Interviewer: The target is a DUF1858 domain-containing protein from Eubacteriales, with this sequence: MKTLRMNQTVYEATEKYPELIHIIAGWGYPQIRNSYLRRLMGSRYTIGEAISQLDLDKSAIIESLKRNGFEIINDPKPKYKN

The starting antibody Fv is: VH: QVQLQESGPGLVKPSETLSLTCTVSGFSVSDHYWHWVRQAPGKGLEWLGVIYDDELIDYNTPFTSRLTISVDTSKNQFSLKLSSVTAADTAVYYCARDDDYAFDHWGQGTLVTVSS VL: EIVLTQSPDFQSVTPKEKVTITCRASQSVLGFLHWYQQKPDQSPKLLIKHTNELHSGIPSRFSGSGSGTDFTLTINSLEAEDAATYYCQQLASLPLTFGQGTKLEIK

The predicted pose of the binder on its target:
Amino acid sequence: MKTLRMNQTVYEATEKYPELIHIIAGWGYPQIRNSYLRRLMGSRYTIGEAISQLDLDKSAIIESLKRNGFEIINDPKPKYKN
Amino acid sequence: QVQLQESGPGLVKPSETLSLTCTVSGFSVSDHYWHWVRQAPGKGLEWLGVIYDDELIDYNTPFTSRLTISVDTSKNQFSLKLSSVTAADTAVYYCARDDDYAFDHWGQGTLVTVSS
Amino acid sequence: EIVLTQSPDFQSVTPKEKVTITCRASQSVLGFLHWYQQKPDQSPKLLIKHTNELHSGIPSRFSGSGSGTDFTLTINSLEAEDAATYYCQQLASLPLTFGQGTKLEIK
């Protein structure tokens, strides 16, 4: 079972699971394929922070990761409208 | 103390190859990313490329077919070769050290003039 | 390619004034933006890294702020030695790019 945390750094995650490189590139950040830029992002941002900073739909991204065989350990709570 | 010094010919003929070497003292070339940057007279800064060891090399897109950056760990140097030069390649060329993704040390720069 | 547009291109200021230079990116660079100072006939000098981290040895009158697409370099109480051209640089995408520069003159 492949596991991810939203508070895990991008560098740590892509080093552990290299298949994340092409998945994250598909989020609209193809720069992640470049090792120089990947290490830069990984030194500064967690997966959750990167999703937020890139203005991505967090729920859709988490669903996509689950379809690719990842278990999300620190799943975000749903937003409450009331 | 980290010091970088560019060396090479200051005059290059059109269509020939511009070749520069950056000599590094105070640090090993294997420990950091290294960059080349140029500045045409009266103009701004233009990034040319980055190297980390011989395996991690990226070039600015317009230079991909003409630019070679390499490292010589035995001499603690890294080098730039730019082929098929024109007058548009006249510039001051800087080598720079990358530490925590910031260019914290720069060489003094060397002017290369492309002229017949 | 991410284009960085600085404002103003040129400014003439008196010593002890507060100076603000802006850098706008054509798309988000997150916090991956640095500021350099270049005096005539000298190499660029790193001032601020990663938006707001003052580089070692740089006077505290320099500060940086911003995120995403809009960034600011601030010089509190300008000194005569601060006459220079200032460049922002982004590292969110290759090629790495610099702003066009802002020249400060001291009056």

Designer: All structures and outcomes here are computed predictions, and none has been tested experimentally.

Interviewer: With the binder's heavy chain (HC) and light chain (LC) each numbered sequentially, the first mutant is HC D98T + LC S93Y. The aspartate packs against and hydrogen-bonds to target Y36, and the serine does likewise with target Q31. What happens?

Designer: It scores about level with the start, so neither edit is kept. HC T98 retains the hydrogen bond but not the packing, and LC Y93 lies against target Y29 and Q31. HC H35 gains a hydrogen bond to target Y36, while HC D100 loses its salt bridge to target R44. The gains and losses may cancel.

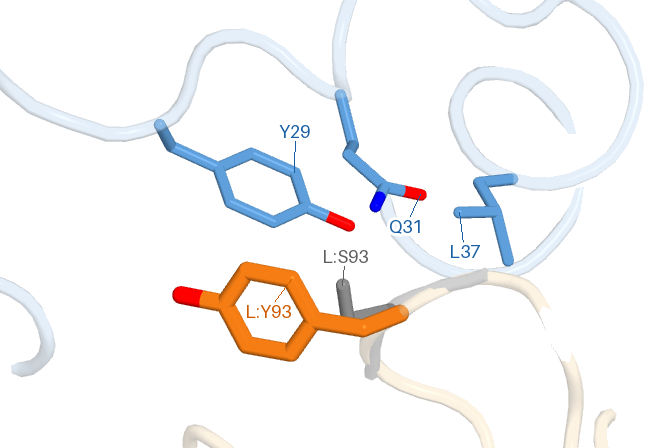
LC S93Y is shown with the old side chain in gray, the new one in orange, and target Y29, Q31 and L37 in blue. Each close-up shows one of several predicted models, with close polar atoms joined by dashes; only those that persist from model to model count as bonds in the text.

Interviewer: What about LC F32W? This CDR-L1 phenylalanine rests against target L40, R44 and Y45.

Designer: That scores far below the start and is dropped. The mutant has no reliable predicted placement, so its contacts are unknown. Tryptophan may be too bulky for the space.

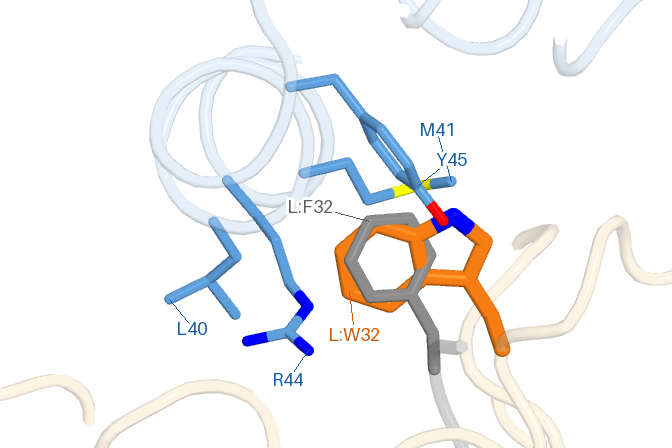
LC F32W is shown with target L40, M41, R44 and Y45.

Interviewer: In CDR-L3, LC A92 hydrogen-bonds to target Y29 through its backbone. How does LC A92N fare?

Designer: It scores above the start and becomes the best design so far. The asparagine both hydrogen-bonds to target Y29 and packs against it, and LC F32 now reaches target M41. A longer, neutral polar side chain probably suits the tyrosine's ring and hydroxyl.

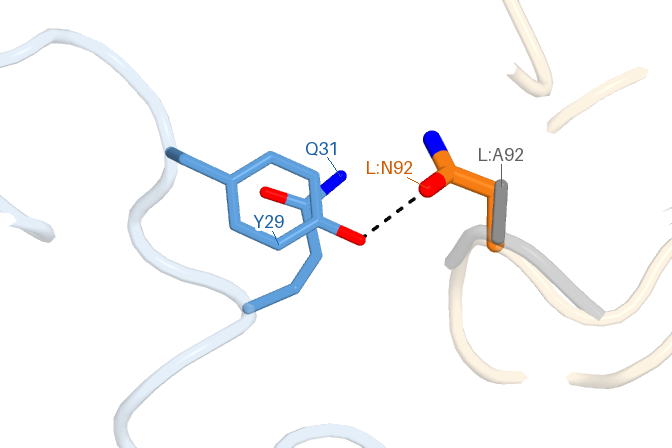
LC A92N is shown with target Y29 and Q31.

Interviewer: And LC N92S, replacing that asparagine against target Y29?

Designer: Serine scores below asparagine, which stays. Only a backbone hydrogen bond to target Y29 remains, and LC F32 loses target M41. This resembles the alanine arrangement, suggesting that polarity without reach is insufficient.

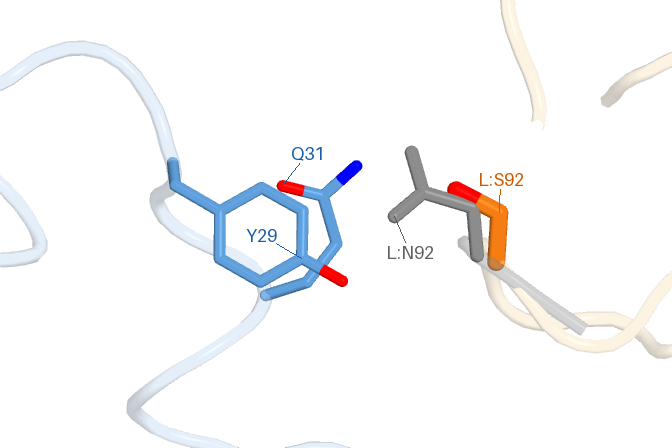
LC N92S is shown with target Y29 and Q31.

Interviewer: Next is LC L30Q + LC S93Q. In the current design, the leucine only grazes target Y29, Y45 and Q53, and the serine brushes target Q31 and L37.

Designer: The pair scores below the best design so far and is discarded. Neither glutamine makes firm contact, and LC N92 loses its hydrogen bond to target Y29. That loss may matter, though it cannot be assigned to either edit.

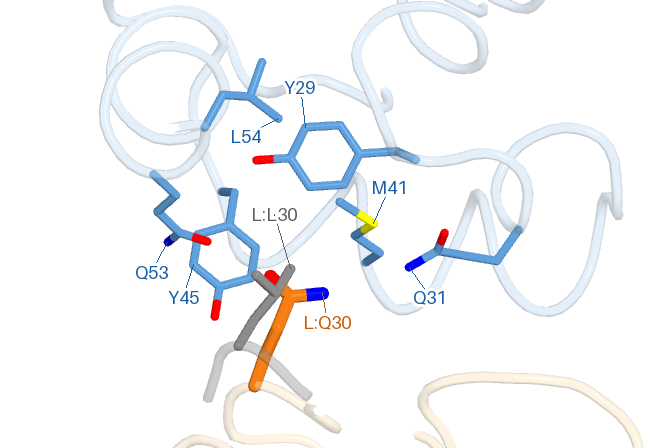
LC L30Q is shown with target Y29, Q31, M41, Y45, Q53 and L54.

Interviewer: What does LC L30F do at that same lightly contacting leucine?

Designer: It scores about the same, so leucine remains. The ring settles against target Y29 and L54, and LC S93 hydrogen-bonds to target Q31. The contacts do not explain why these additions bring no benefit.

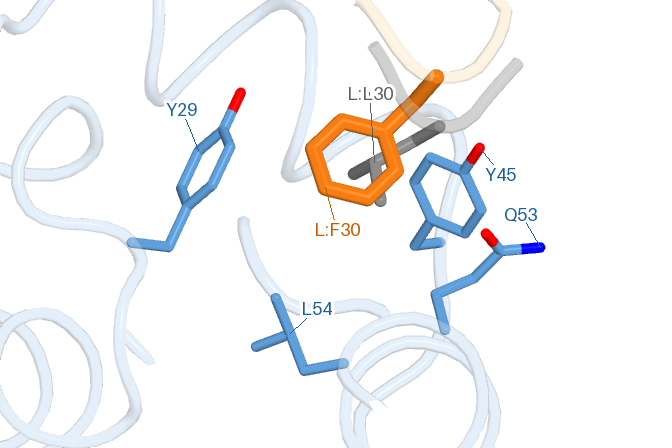
LC L30F is shown with target Y29, Y45, Q53 and L54.

Interviewer: Consider LC F32S + LC N92D. The phenylalanine covers target L40, M41, R44 and Y45, and the asparagine engages target Y29.

Designer: This mutant scores far below the best design so far and is set aside. The serine just skims target M41, and the aspartate has only faint contact with target Q31, L37 and M41. Losing both the aromatic packing and the hold on target Y29 probably outweighs contacts gained elsewhere, but each edit's share is unknown.

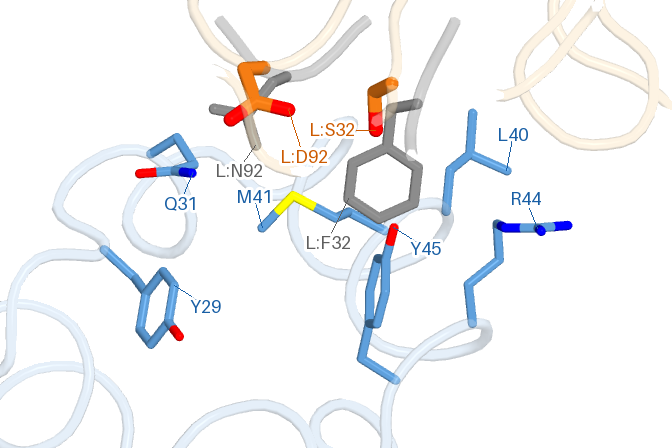
LC F32S + LC N92D is shown with target Y29, Q31, L40, M41, R44 and Y45.

Interviewer: In CDR-H3, HC Y101 lies against target Y36, R39 and L40. What comes of HC Y101E?

Designer: Glutamate scores far below tyrosine and is not kept. It hardly reaches target L40 and R44, the binder shifts position, and the salt bridge from HC D100 to target R44 disappears. Despite the nearby arginines, this spot seems to need a broad packing surface more than a negative charge.

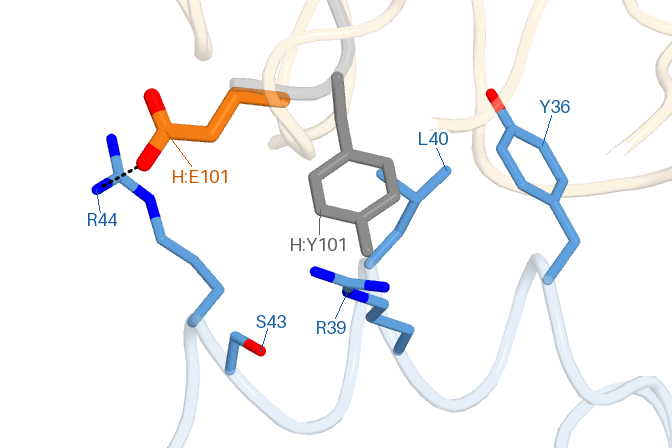
HC Y101E is shown with target Y36, R39, L40, S43 and R44.

Interviewer: How about HC V50I + HC D58T in CDR-H2? The valine touches target Y36, and the aspartate hydrogen-bonds to target N34.

Designer: The result is roughly a tie, and neither edit carries forward. Isoleucine still meets target Y36, while threonine scarcely contacts target N34. HC H35 and LC L96 lose their packing with target Y36, but HC Y101 gains a hydrogen bond to its backbone. LC N92 switches its hydrogen bond from target Y29 to Q31. It looks like an even trade.

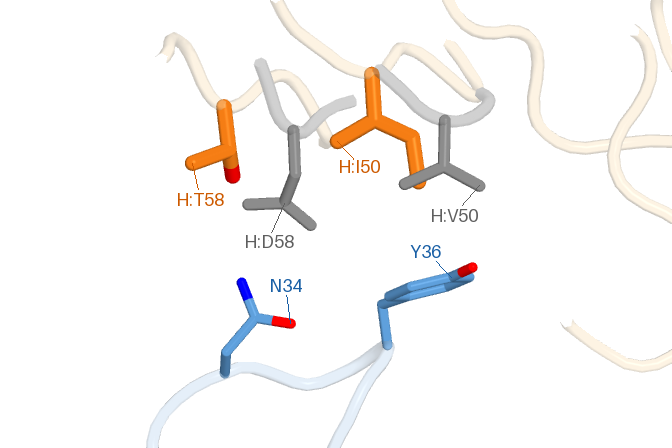
HC V50I + HC D58T is shown with target N34 and Y36.

Interviewer: LC F32E puts an acid where the ring meets target L40, M41, R44 and Y45. How does it score?

Designer: Below the best design so far, so phenylalanine stays. The glutamate forms a salt bridge with target R44 and a hydrogen bond to target Y45. These apparently cannot replace the ring's packing over the nonpolar target L40 and M41.

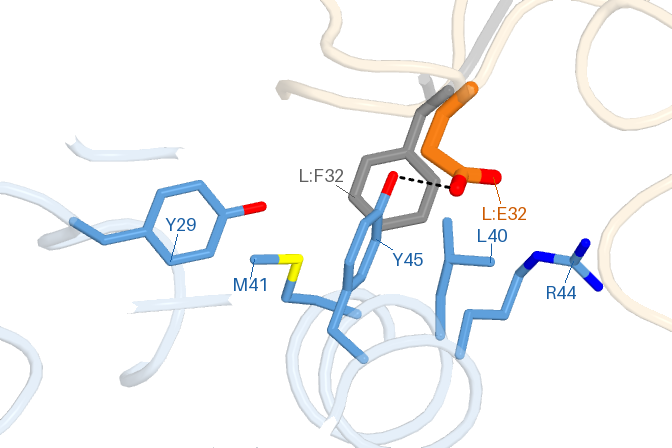
LC F32E is shown with target Y29, L40, M41, R44 and Y45.

Interviewer: And HC Y101M, in place of the tyrosine on target Y36, R39 and L40?

Designer: It scores below the tyrosine version and is dropped. Methionine contacts target L40 and M41 but leaves Y36 and R39, and LC F32 loses target L40. A flexible hydrophobic chain probably covers this helix face less well than a flat ring.

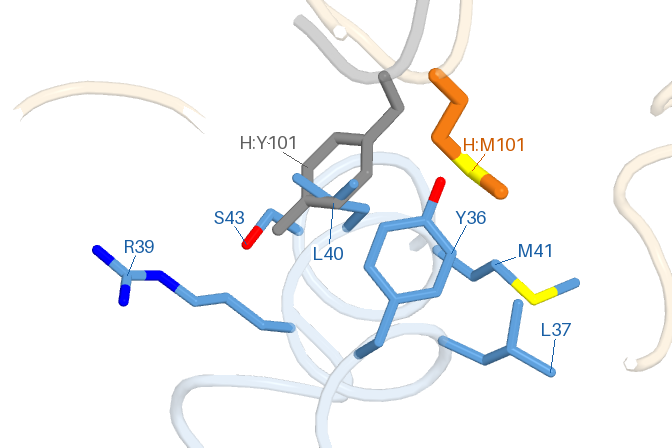
HC Y101M is shown with target Y36, L37, R39, L40, M41 and S43.

Interviewer: LC L91, in CDR-L3, sits against target L40. What does LC L91F give?

Designer: A mutant that scores far below the best design so far, so leucine is retained. The ring still meets target L40, LC L94 replaces LC L96 against target Y36, and LC S93 hydrogen-bonds to target Q31. Crowding is possible, but these modest changes do not explain so large a drop.

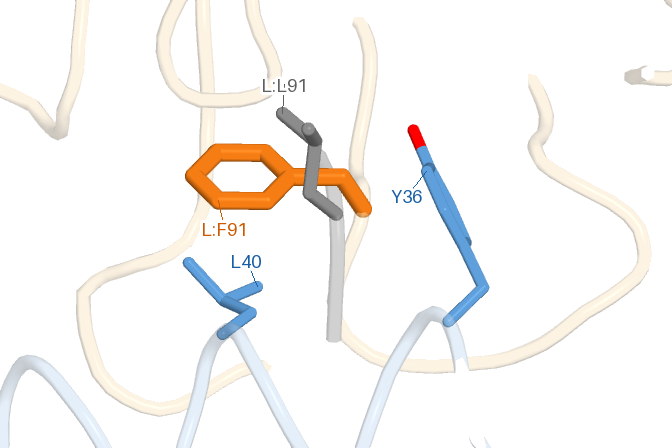
LC L91F is shown with target Y36 and L40.

Interviewer: HC I57P changes a CDR-H2 residue with no consistent target contact. What happens?

Designer: Proline scores above isoleucine and joins LC A92N in the best design so far. It has no consistent target contact either, so contacts do not explain the gain. Proline restricts the backbone and might steady the loop.

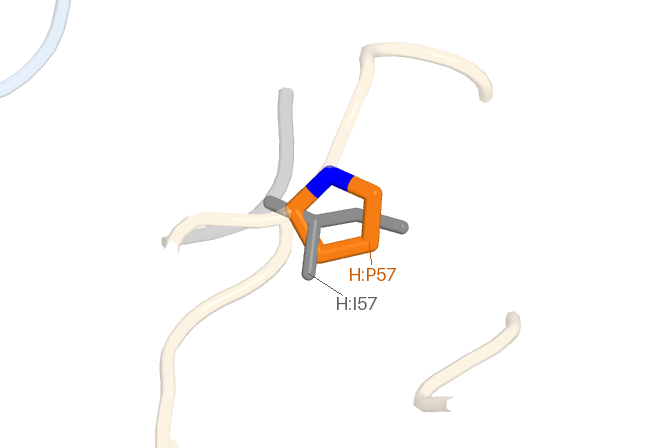
HC I57P is shown, with no target residue near enough to be drawn.

Interviewer: On that background, what about LC F32P? The ring still spans target L40, M41, R44 and Y45.

Designer: It scores below the best design so far and is not adopted. Proline keeps target L40 and R44, and the LC L30 backbone gains hydrogen bonds to target R44 and Y45. However, target R44 loses its salt bridge with HC D100 and its contacts with LC H50. Reduced coverage and that disrupted network are likely costs.

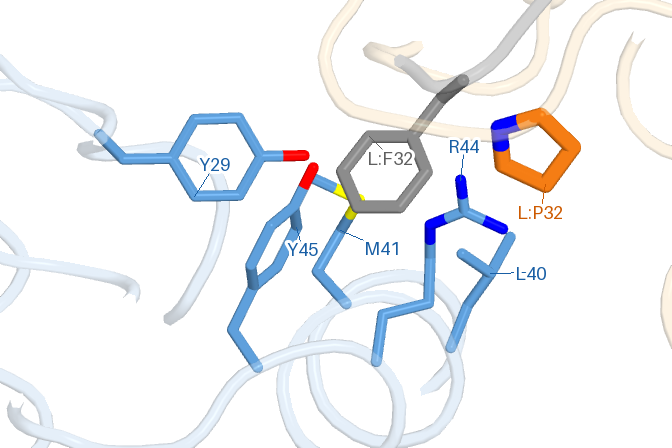
LC F32P is shown with target Y29, L40, M41, R44 and Y45.

Interviewer: Take HC Y101K + LC L30I. The tyrosine contacts target Y36, R39 and L40, and the leucine now rests on target Y29, Q53 and L54.

Designer: Together they score far below the best design so far, and both are discarded. Lysine keeps only target L40, isoleucine keeps only target Q53, and HC D100 loses its salt bridge to target R44. A positive charge near target R39 and R44 is plausibly unfavorable, though either edit could contribute.

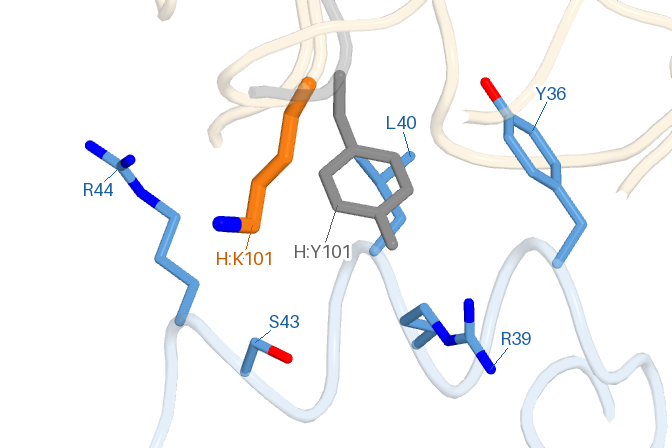
HC Y101K is shown with target Y36, R39, L40, S43 and R44.

Interviewer: What about HC Y101F + LC G31A? The tyrosine has those same contacts, and the CDR-L1 glycine lightly brushes target Y45.

Designer: This pair scores above the best design so far, and both edits are kept. Phenylalanine preserves the packing with target Y36, R39 and L40, alanine still only grazes target Y45, and LC L91 gains contact with target Y36. The tyrosine's hydroxyl appears dispensable, but neither edit can be credited alone.

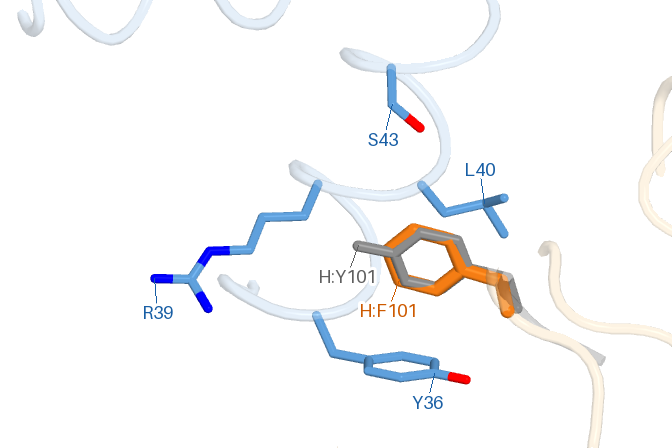
HC Y101F is shown with target Y36, R39, L40 and S43.

Interviewer: Which design is best overall?

Designer: The one carrying HC I57P + HC Y101F + LC G31A + LC A92N. It scores far above the start, and its interface is predicted with confidence. Its sequence is: VH: QVQLQESGPGLVKPSETLSLTCTVSGFSVSDHYWHWVRQAPGKGLEWLGVIYDDELPDYNTPFTSRLTISVDTSKNQFSLKLSSVTAADTAVYYCARDDDFAFDHWGQGTLVTVSS VL: EIVLTQSPDFQSVTPKEKVTITCRASQSVLAFLHWYQQKPDQSPKLLIKHTNELHSGIPSRFSGSGSGTDFTLTINSLEAEDAATYYCQQLNSLPLTFGQGTKLEIK

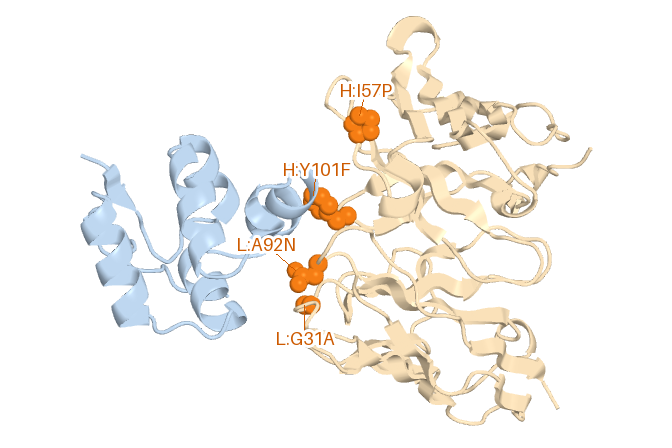
The whole final complex is shown with the target in pale blue, the binder in pale orange, and side chains that differ from the start as orange spheres.

Interviewer: What does this target want from a binder?

Designer: The predictions favor close packing along the target's helical stretch from Y36 to R44. Target Y36 is surrounded by HC Y33, H35, V50 and F101 and LC L91 and L96, with a hydrogen bond from HC D98, while LC L94 covers target L37. Six-membered aromatic rings do best at two key positions: phenylalanine or tyrosine at HC 101, and phenylalanine at LC 32.

Around that core, the favored design has polar partners. HC D100 and LC E53 form salt bridges with target R44, HC E55 pairs with target R39, and HC D58 hydrogen-bonds to target N34. At LC 92, facing target Y29, asparagine is preferred to alanine or serine. Proline is favored at HC 57, away from direct contact.

The predictions argue against swapping either key ring for a charged, small or flexible side chain, even to gain a salt bridge. They also disfavor extra bulk in the core, whether tryptophan at LC 32 or phenylalanine at LC 91.